User: The target is a four helix bundle protein from Pseudomonadota.

Its sequence: MSGFGNYARRAKEIEREIFLRGLALGVDWDDPIRLRALARHALSCKPGCVDSLFRSALSEDKLTAELFALSELMLHTMRQSAQIDVNTSAGKTWKAFGRALYQEAELLAQSKG

The starting minibinder: MKEDELFDESYEIFKKIAEKKNANRAKIYIFLYEFLEFLEEKGDKADKKDLEEFVEKFKKAIN

What is the site like?

Expert: It is a helical surface with nonpolar residues, such as Phe54 and Leu73, among charged and polar ones, such as Arg10, Glu13 and His76. Every structure and effect on binding here is a computational prediction, not a measurement. Each mutant is compared with its parent, the best design so far.

User: Should the F7I mutant bind worse than the parent?

Expert: Yes, it is predicted to bind worse. Phe7, in binder helix 1, rests against target Leu73 and His76. Isoleucine meets target Phe4 and Gly5 instead, in a shifted pose that loses the salt bridges to target Arg10 and Glu13. The ring may help position the helix.

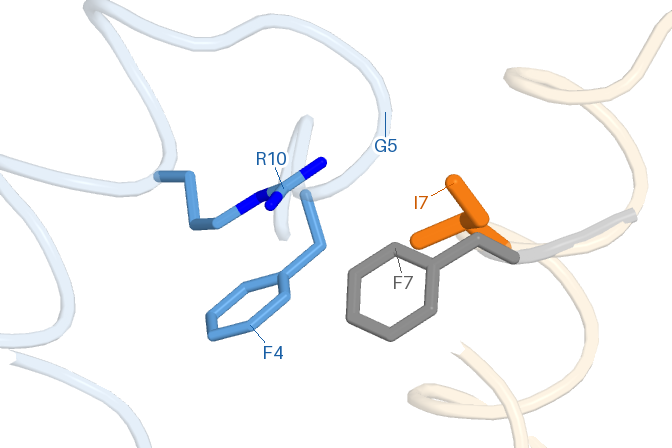
F7I near target Phe4, Gly5 and Arg10, with the old binder overlaid on the new pose (old side chain gray, new orange, target residues blue). Only one of the repeated predictions is pictured each time, with dashes for its possible hydrogen bonds; the description keeps to bonds found in a majority of the models.

User: How does L36R change binding?

Expert: It sharply erodes predicted binding. Leu36, in binder helix 2, lies against target His76, whereas the mutant cannot be placed reliably. A long, charged side chain may suit that packing poorly.

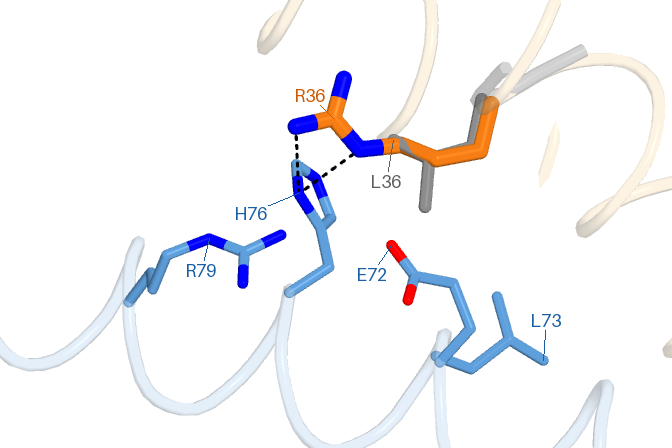
L36R with target Glu72, Leu73, His76 and Arg79.

User: In what direction, if any, would E9V, I30M, Y33R and E34L together move binding?

Expert: Far downward, by prediction. In the parent, Ile30 touches target Val50 and Phe54, Tyr33 covers a patch including target Pro47 and Ala69, Glu34 sits near target Asp51, and Glu9 has no steady partner. The mutant has no dependable pose, and no single mutation can be blamed.

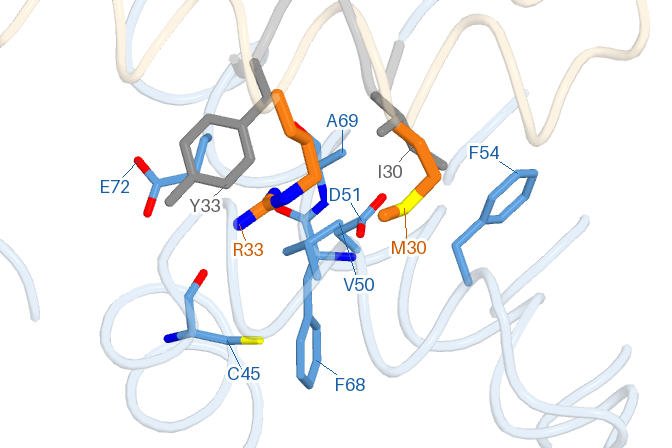
Y33R and I30M overlaid on the parent's pose, near target Val50, Phe54 and Ala69.

User: What happens when the binder carries E40R?

Expert: Predicted binding improves, making this the new parent. Glu40 in binder helix 2 has no steady contact, but arginine lies against target Glu72 and forms a salt bridge. That apparently outweighs the nearby positive charge of target Arg79 and some lost packing on target Val50 and Lys46.

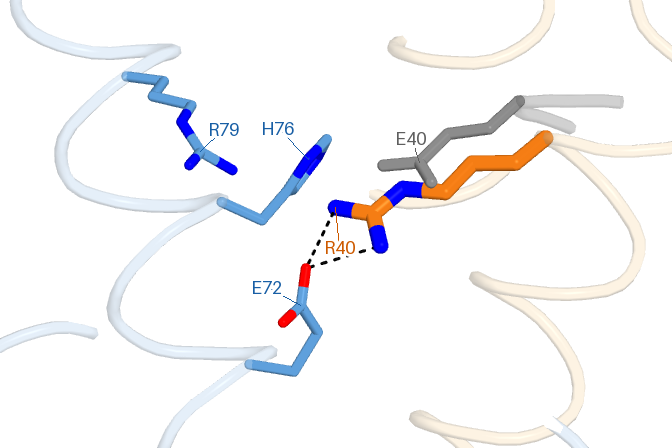
E40R with target Glu72, His76 and Arg79.

User: Should Y33Q weaken binding relative to this parent?

Expert: Yes, weaker binding is expected. Binder Tyr33 contacts target Val50, Ala69 and Glu72, and glutamine trades Val50 for target Pro47. A broad ring probably covers this largely nonpolar patch better than a flexible amide.

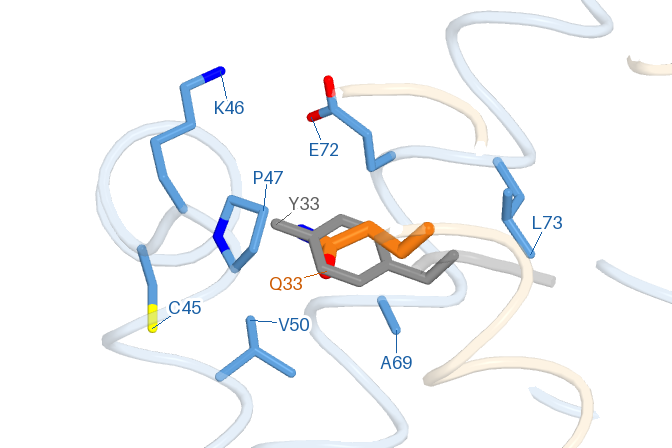
Y33Q with target Pro47, Val50, Ala69 and Glu72.

User: Briefly, what does A26K do to binding?

Expert: It greatly erodes modelled binding. Both residues touch target Glu66 from binder helix 2, and lysine gains no salt bridge. Elsewhere, binder Asp8 loses its hydrogen bond to target Tyr7. These contacts don't explain so large a drop.

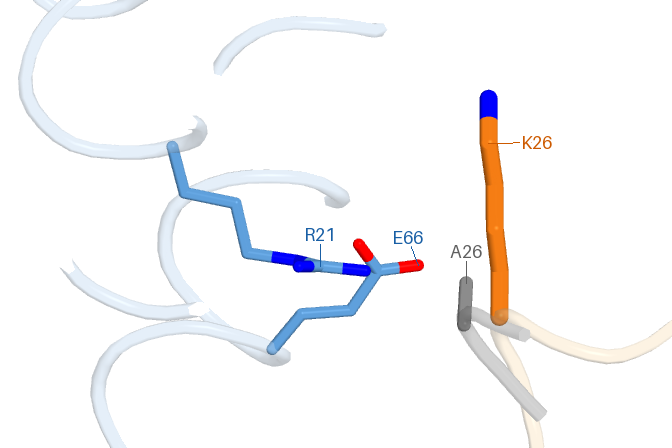
A26K with target Arg21 and Glu66.

User: Which way would D8G move binding?

Expert: Downward, in the prediction. Asp8 in binder helix 1 packs against and hydrogen bonds to target Tyr7, and forms a salt bridge with target Arg10. Glycine only grazes that arginine, so the missing side chain is the likely cost.

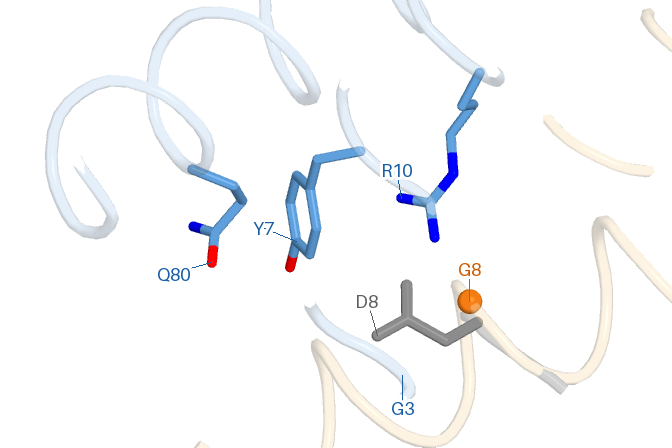
D8G with target Tyr7, Arg10 and Gln80.

User: What happens with L32F?

Expert: Predicted binding deteriorates severely. Leu32 in binder helix 2 meets target Leu73, and with phenylalanine no reliable pose emerges. Both are nonpolar, which suggests a problem of size or shape.

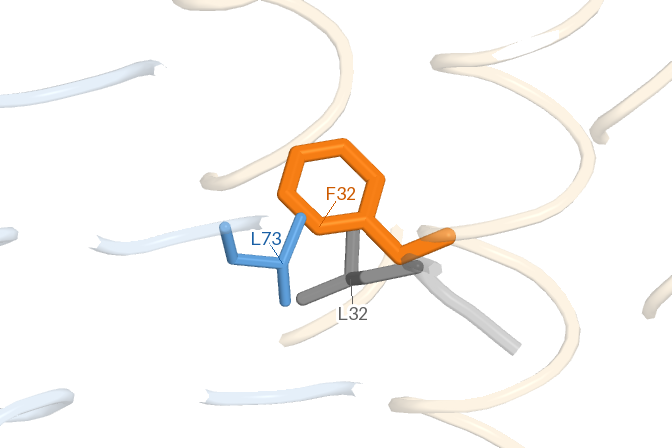
L32F with target Leu73.

User: Should a mutant combining F7I, R25D, A26I and L32R bind worse?

Expert: Yes, it is predicted to be far worse. The parent's Phe7 and Leu32 both touch target Leu73, its Ala26 touches target Glu66, and its Arg25 has no steady partner. The mutant's placement is uncertain. F7I is unfavorable alone, but its share here cannot be separated.

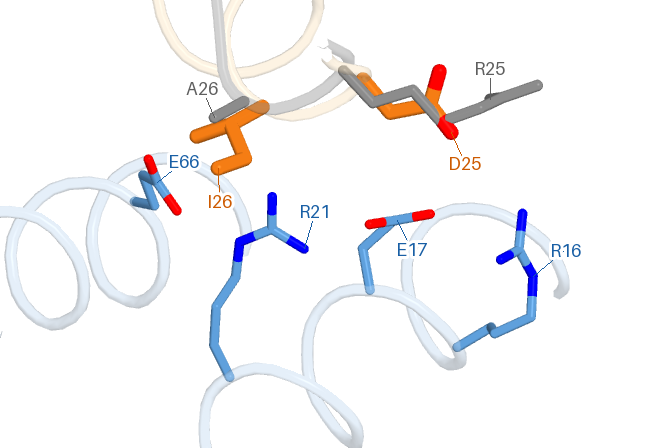
A26I and R25D overlaid on the parent's pose, near target Glu17, Arg21 and Glu66.

User: How does D8P affect binding?

Expert: It erodes computed binding heavily. Proline gives up binder Asp8's bonds to target Tyr7 and Arg10 and merely brushes target Gln80, although binder Glu3 gains contact with target His76. Proline may also distort the helix, which could explain a larger loss than glycine's.

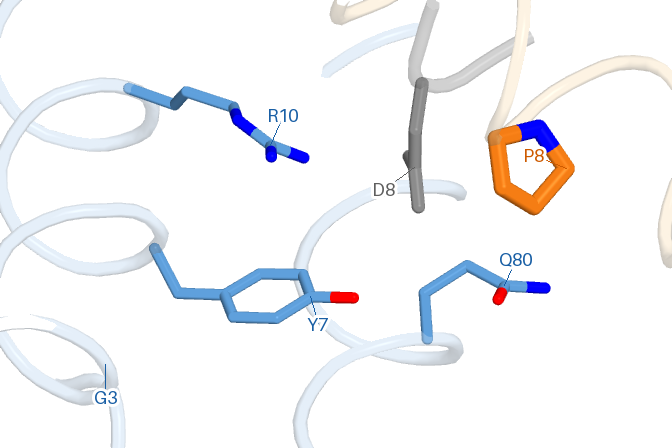
D8P with target Tyr7, Arg10 and Gln80.

User: And in what direction would D8V take it?

Expert: Downward, as modelled. Valine scarcely reaches target Arg10 and Gln80. Binder Ile30 and Tyr33 gain contacts elsewhere, but these apparently cannot replace aspartate's salt bridge and hydrogen bond.

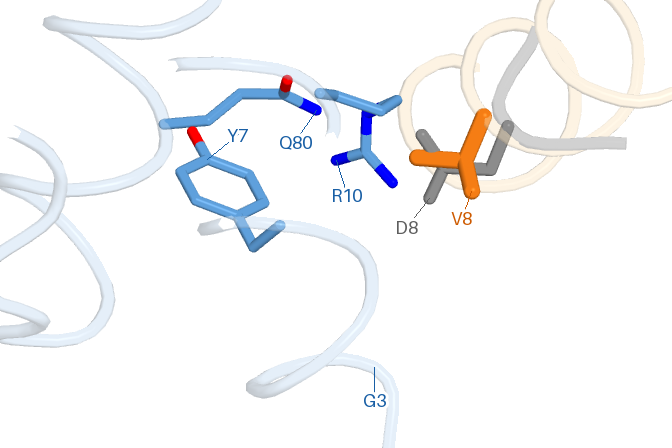
D8V with target Tyr7, Arg10 and Gln80.

User: What becomes of binding with Y29L?

Expert: It is expected to deteriorate. Tyr29 in binder helix 2 spans target Glu17, Leu70 and Leu73, while leucine keeps only Leu70. A new salt bridge from binder Arg25 to target Glu17 seems insufficient to offset the reduced coverage.

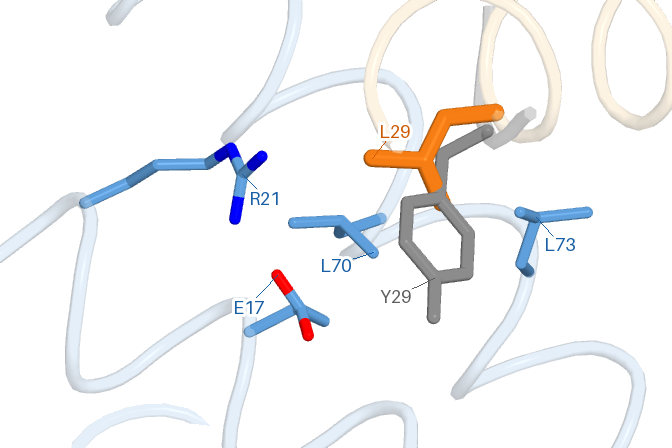
Y29L with target Glu17, Leu70 and Leu73.

User: Should the I30M mutant bind worse than the parent?

Expert: No, it is predicted to bind better, and it becomes the parent, retaining E40R. Ile30 in binder helix 2 touches target Phe54, Ala65 and Glu66, and methionine exchanges Ala65 for target Ala69. Its flexible, unbranched chain may fit this surface more closely. The earlier unfavorable combination containing I30M thus says little about that mutation alone.

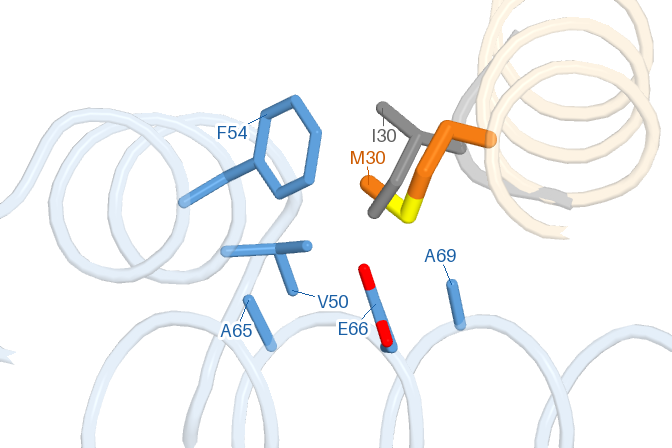
I30M with target Phe54, Ala65, Glu66 and Ala69.

User: Explain how D4N, S10A, Y11E and E37R together change binding.

Expert: They boost predicted binding, and all four carry forward. In binder helix 1, Asp4's glancing contacts give way to Asn4 packing against target Gln80 and hydrogen bonding to target Gln83. Binder Glu11 replaces tyrosine's hydrogen bond to target Glu13 with a salt bridge to target Arg10. Binder position 10 has no steady contact either way.

In helix 2, binder Glu37 sits near the like charge of target Glu72, whereas Arg37 pairs with target Asp51 and still touches target Pro47. Binder Arg25 and Tyr29 also gain bonds to target Glu13, though some packing is lost elsewhere. Better charge matching is plausible, but no mutation can be credited individually.

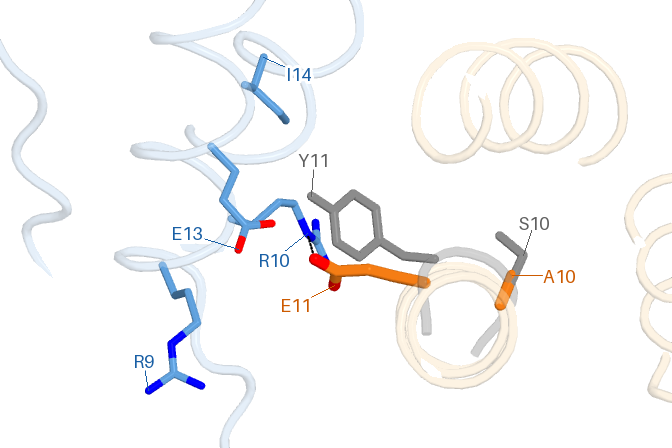
Y11E and S10A with target Arg9, Arg10, Glu13 and Ile14.

User: Which way, if any, would F7Y shift binding?

Expert: The prediction points downward. The new tyrosine keeps target Leu73 and His76 but trades target Arg10 for Gln80, and binder Asp8 stops packing against the target's Tyr7. The added hydroxyl may nudge the ring out of place.

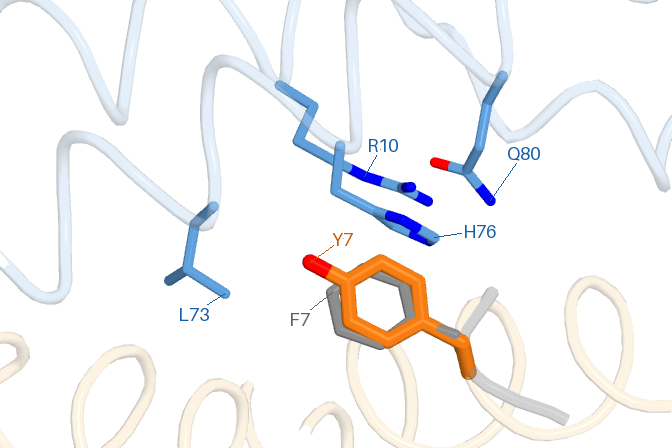
F7Y with target Arg10, Leu73, His76 and Gln80.

User: What happens when the binder carries F7M, K15E, R25P and A26S?

Expert: Modelled binding deteriorates greatly. Of binder Phe7's partners, methionine keeps only target His76. Binder positions 15 and 25 lose their salt bridges to target Glu13, although the new Glu15 pairs with target Arg9. Binder Ser26, like alanine, makes only faint contact. Lost packing and charge pairing may both contribute.

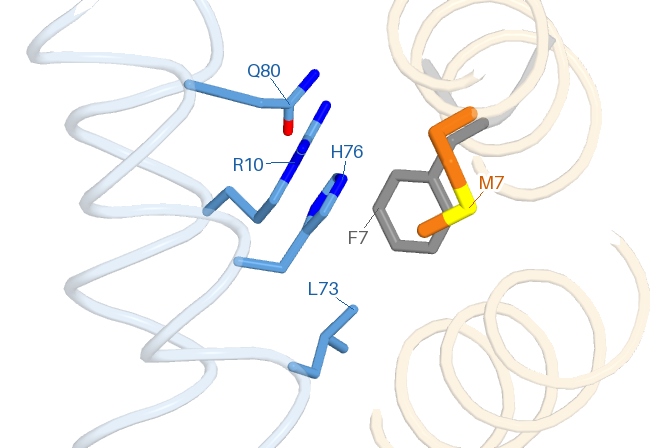
F7M with target Arg10, Leu73, His76 and Gln80.

User: Should D8L, K15A, R25K and A26L together weaken binding?

Expert: Yes, far weaker binding is predicted. Binder Leu8 still touches target Tyr7 but lacks aspartate's polar bonds. Binder Ala15 loses its bridge to target Glu13, while Lys25 keeps one. Binder Leu26 now presses against target Arg21 and Leu70, and binder Asn4 loses its contacts. The lost polar bonds probably matter, though the causes are entangled.

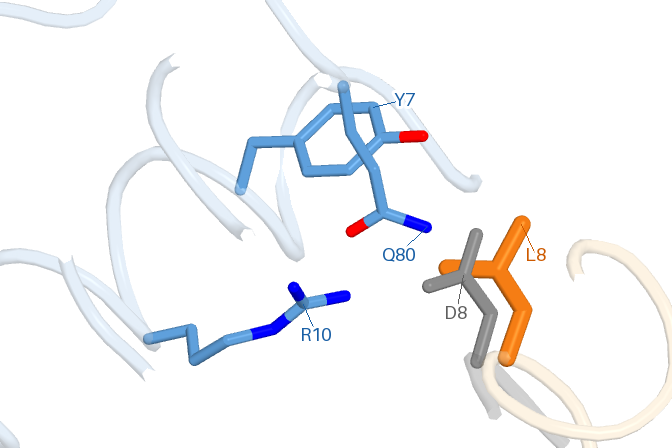
D8L with target Tyr7, Arg10 and Gln80.

User: Which design is best overall?

Expert: The one carrying D4N, S10A, Y11E, I30M, E37R and E40R. It is predicted to bind far better than the start, with a confidently modelled interface.

Its sequence: MKENELFDEAEEIFKKIAEKKNANRAKIYMFLYEFLRFLREKGDKADKKDLEEFVEKFKKAIN

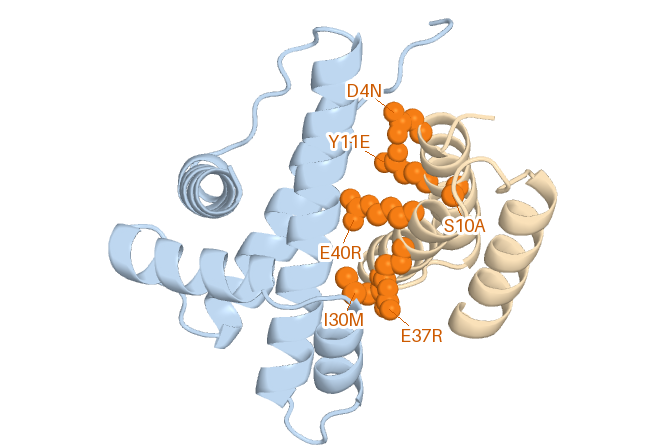
The final complex, with the target pale blue, the binder pale orange and side chains that differ from the start as orange spheres.

User: What does this target want from a binder?

Expert: The predictions favor closely fitted nonpolar and aromatic side chains: binder Phe7, Leu32 and Leu36 around target Leu73 and His76, binder Tyr29 over target Leu70 and Leu73, binder Tyr33 over target Val50 and Ala69, and binder Met30 against target Phe54.

Around these, they favor complementary charges. Single mutations support binder Asp8 facing target Arg10 and binder Arg40 facing target Glu72. Evidence comes only from combinations for binder Glu11 with target Arg10, binder Arg37 with target Asp51, binder Lys15 and Arg25 with target Glu13, and the binder's neutral Asn4 with target Gln83.

In the binder, they disfavor isoleucine or tyrosine at 7, glycine or valine at 8, leucine at 29 and glutamine at 33. Among single mutations, they weigh most heavily against proline at 8, lysine at 26, phenylalanine at 32 and arginine at 36.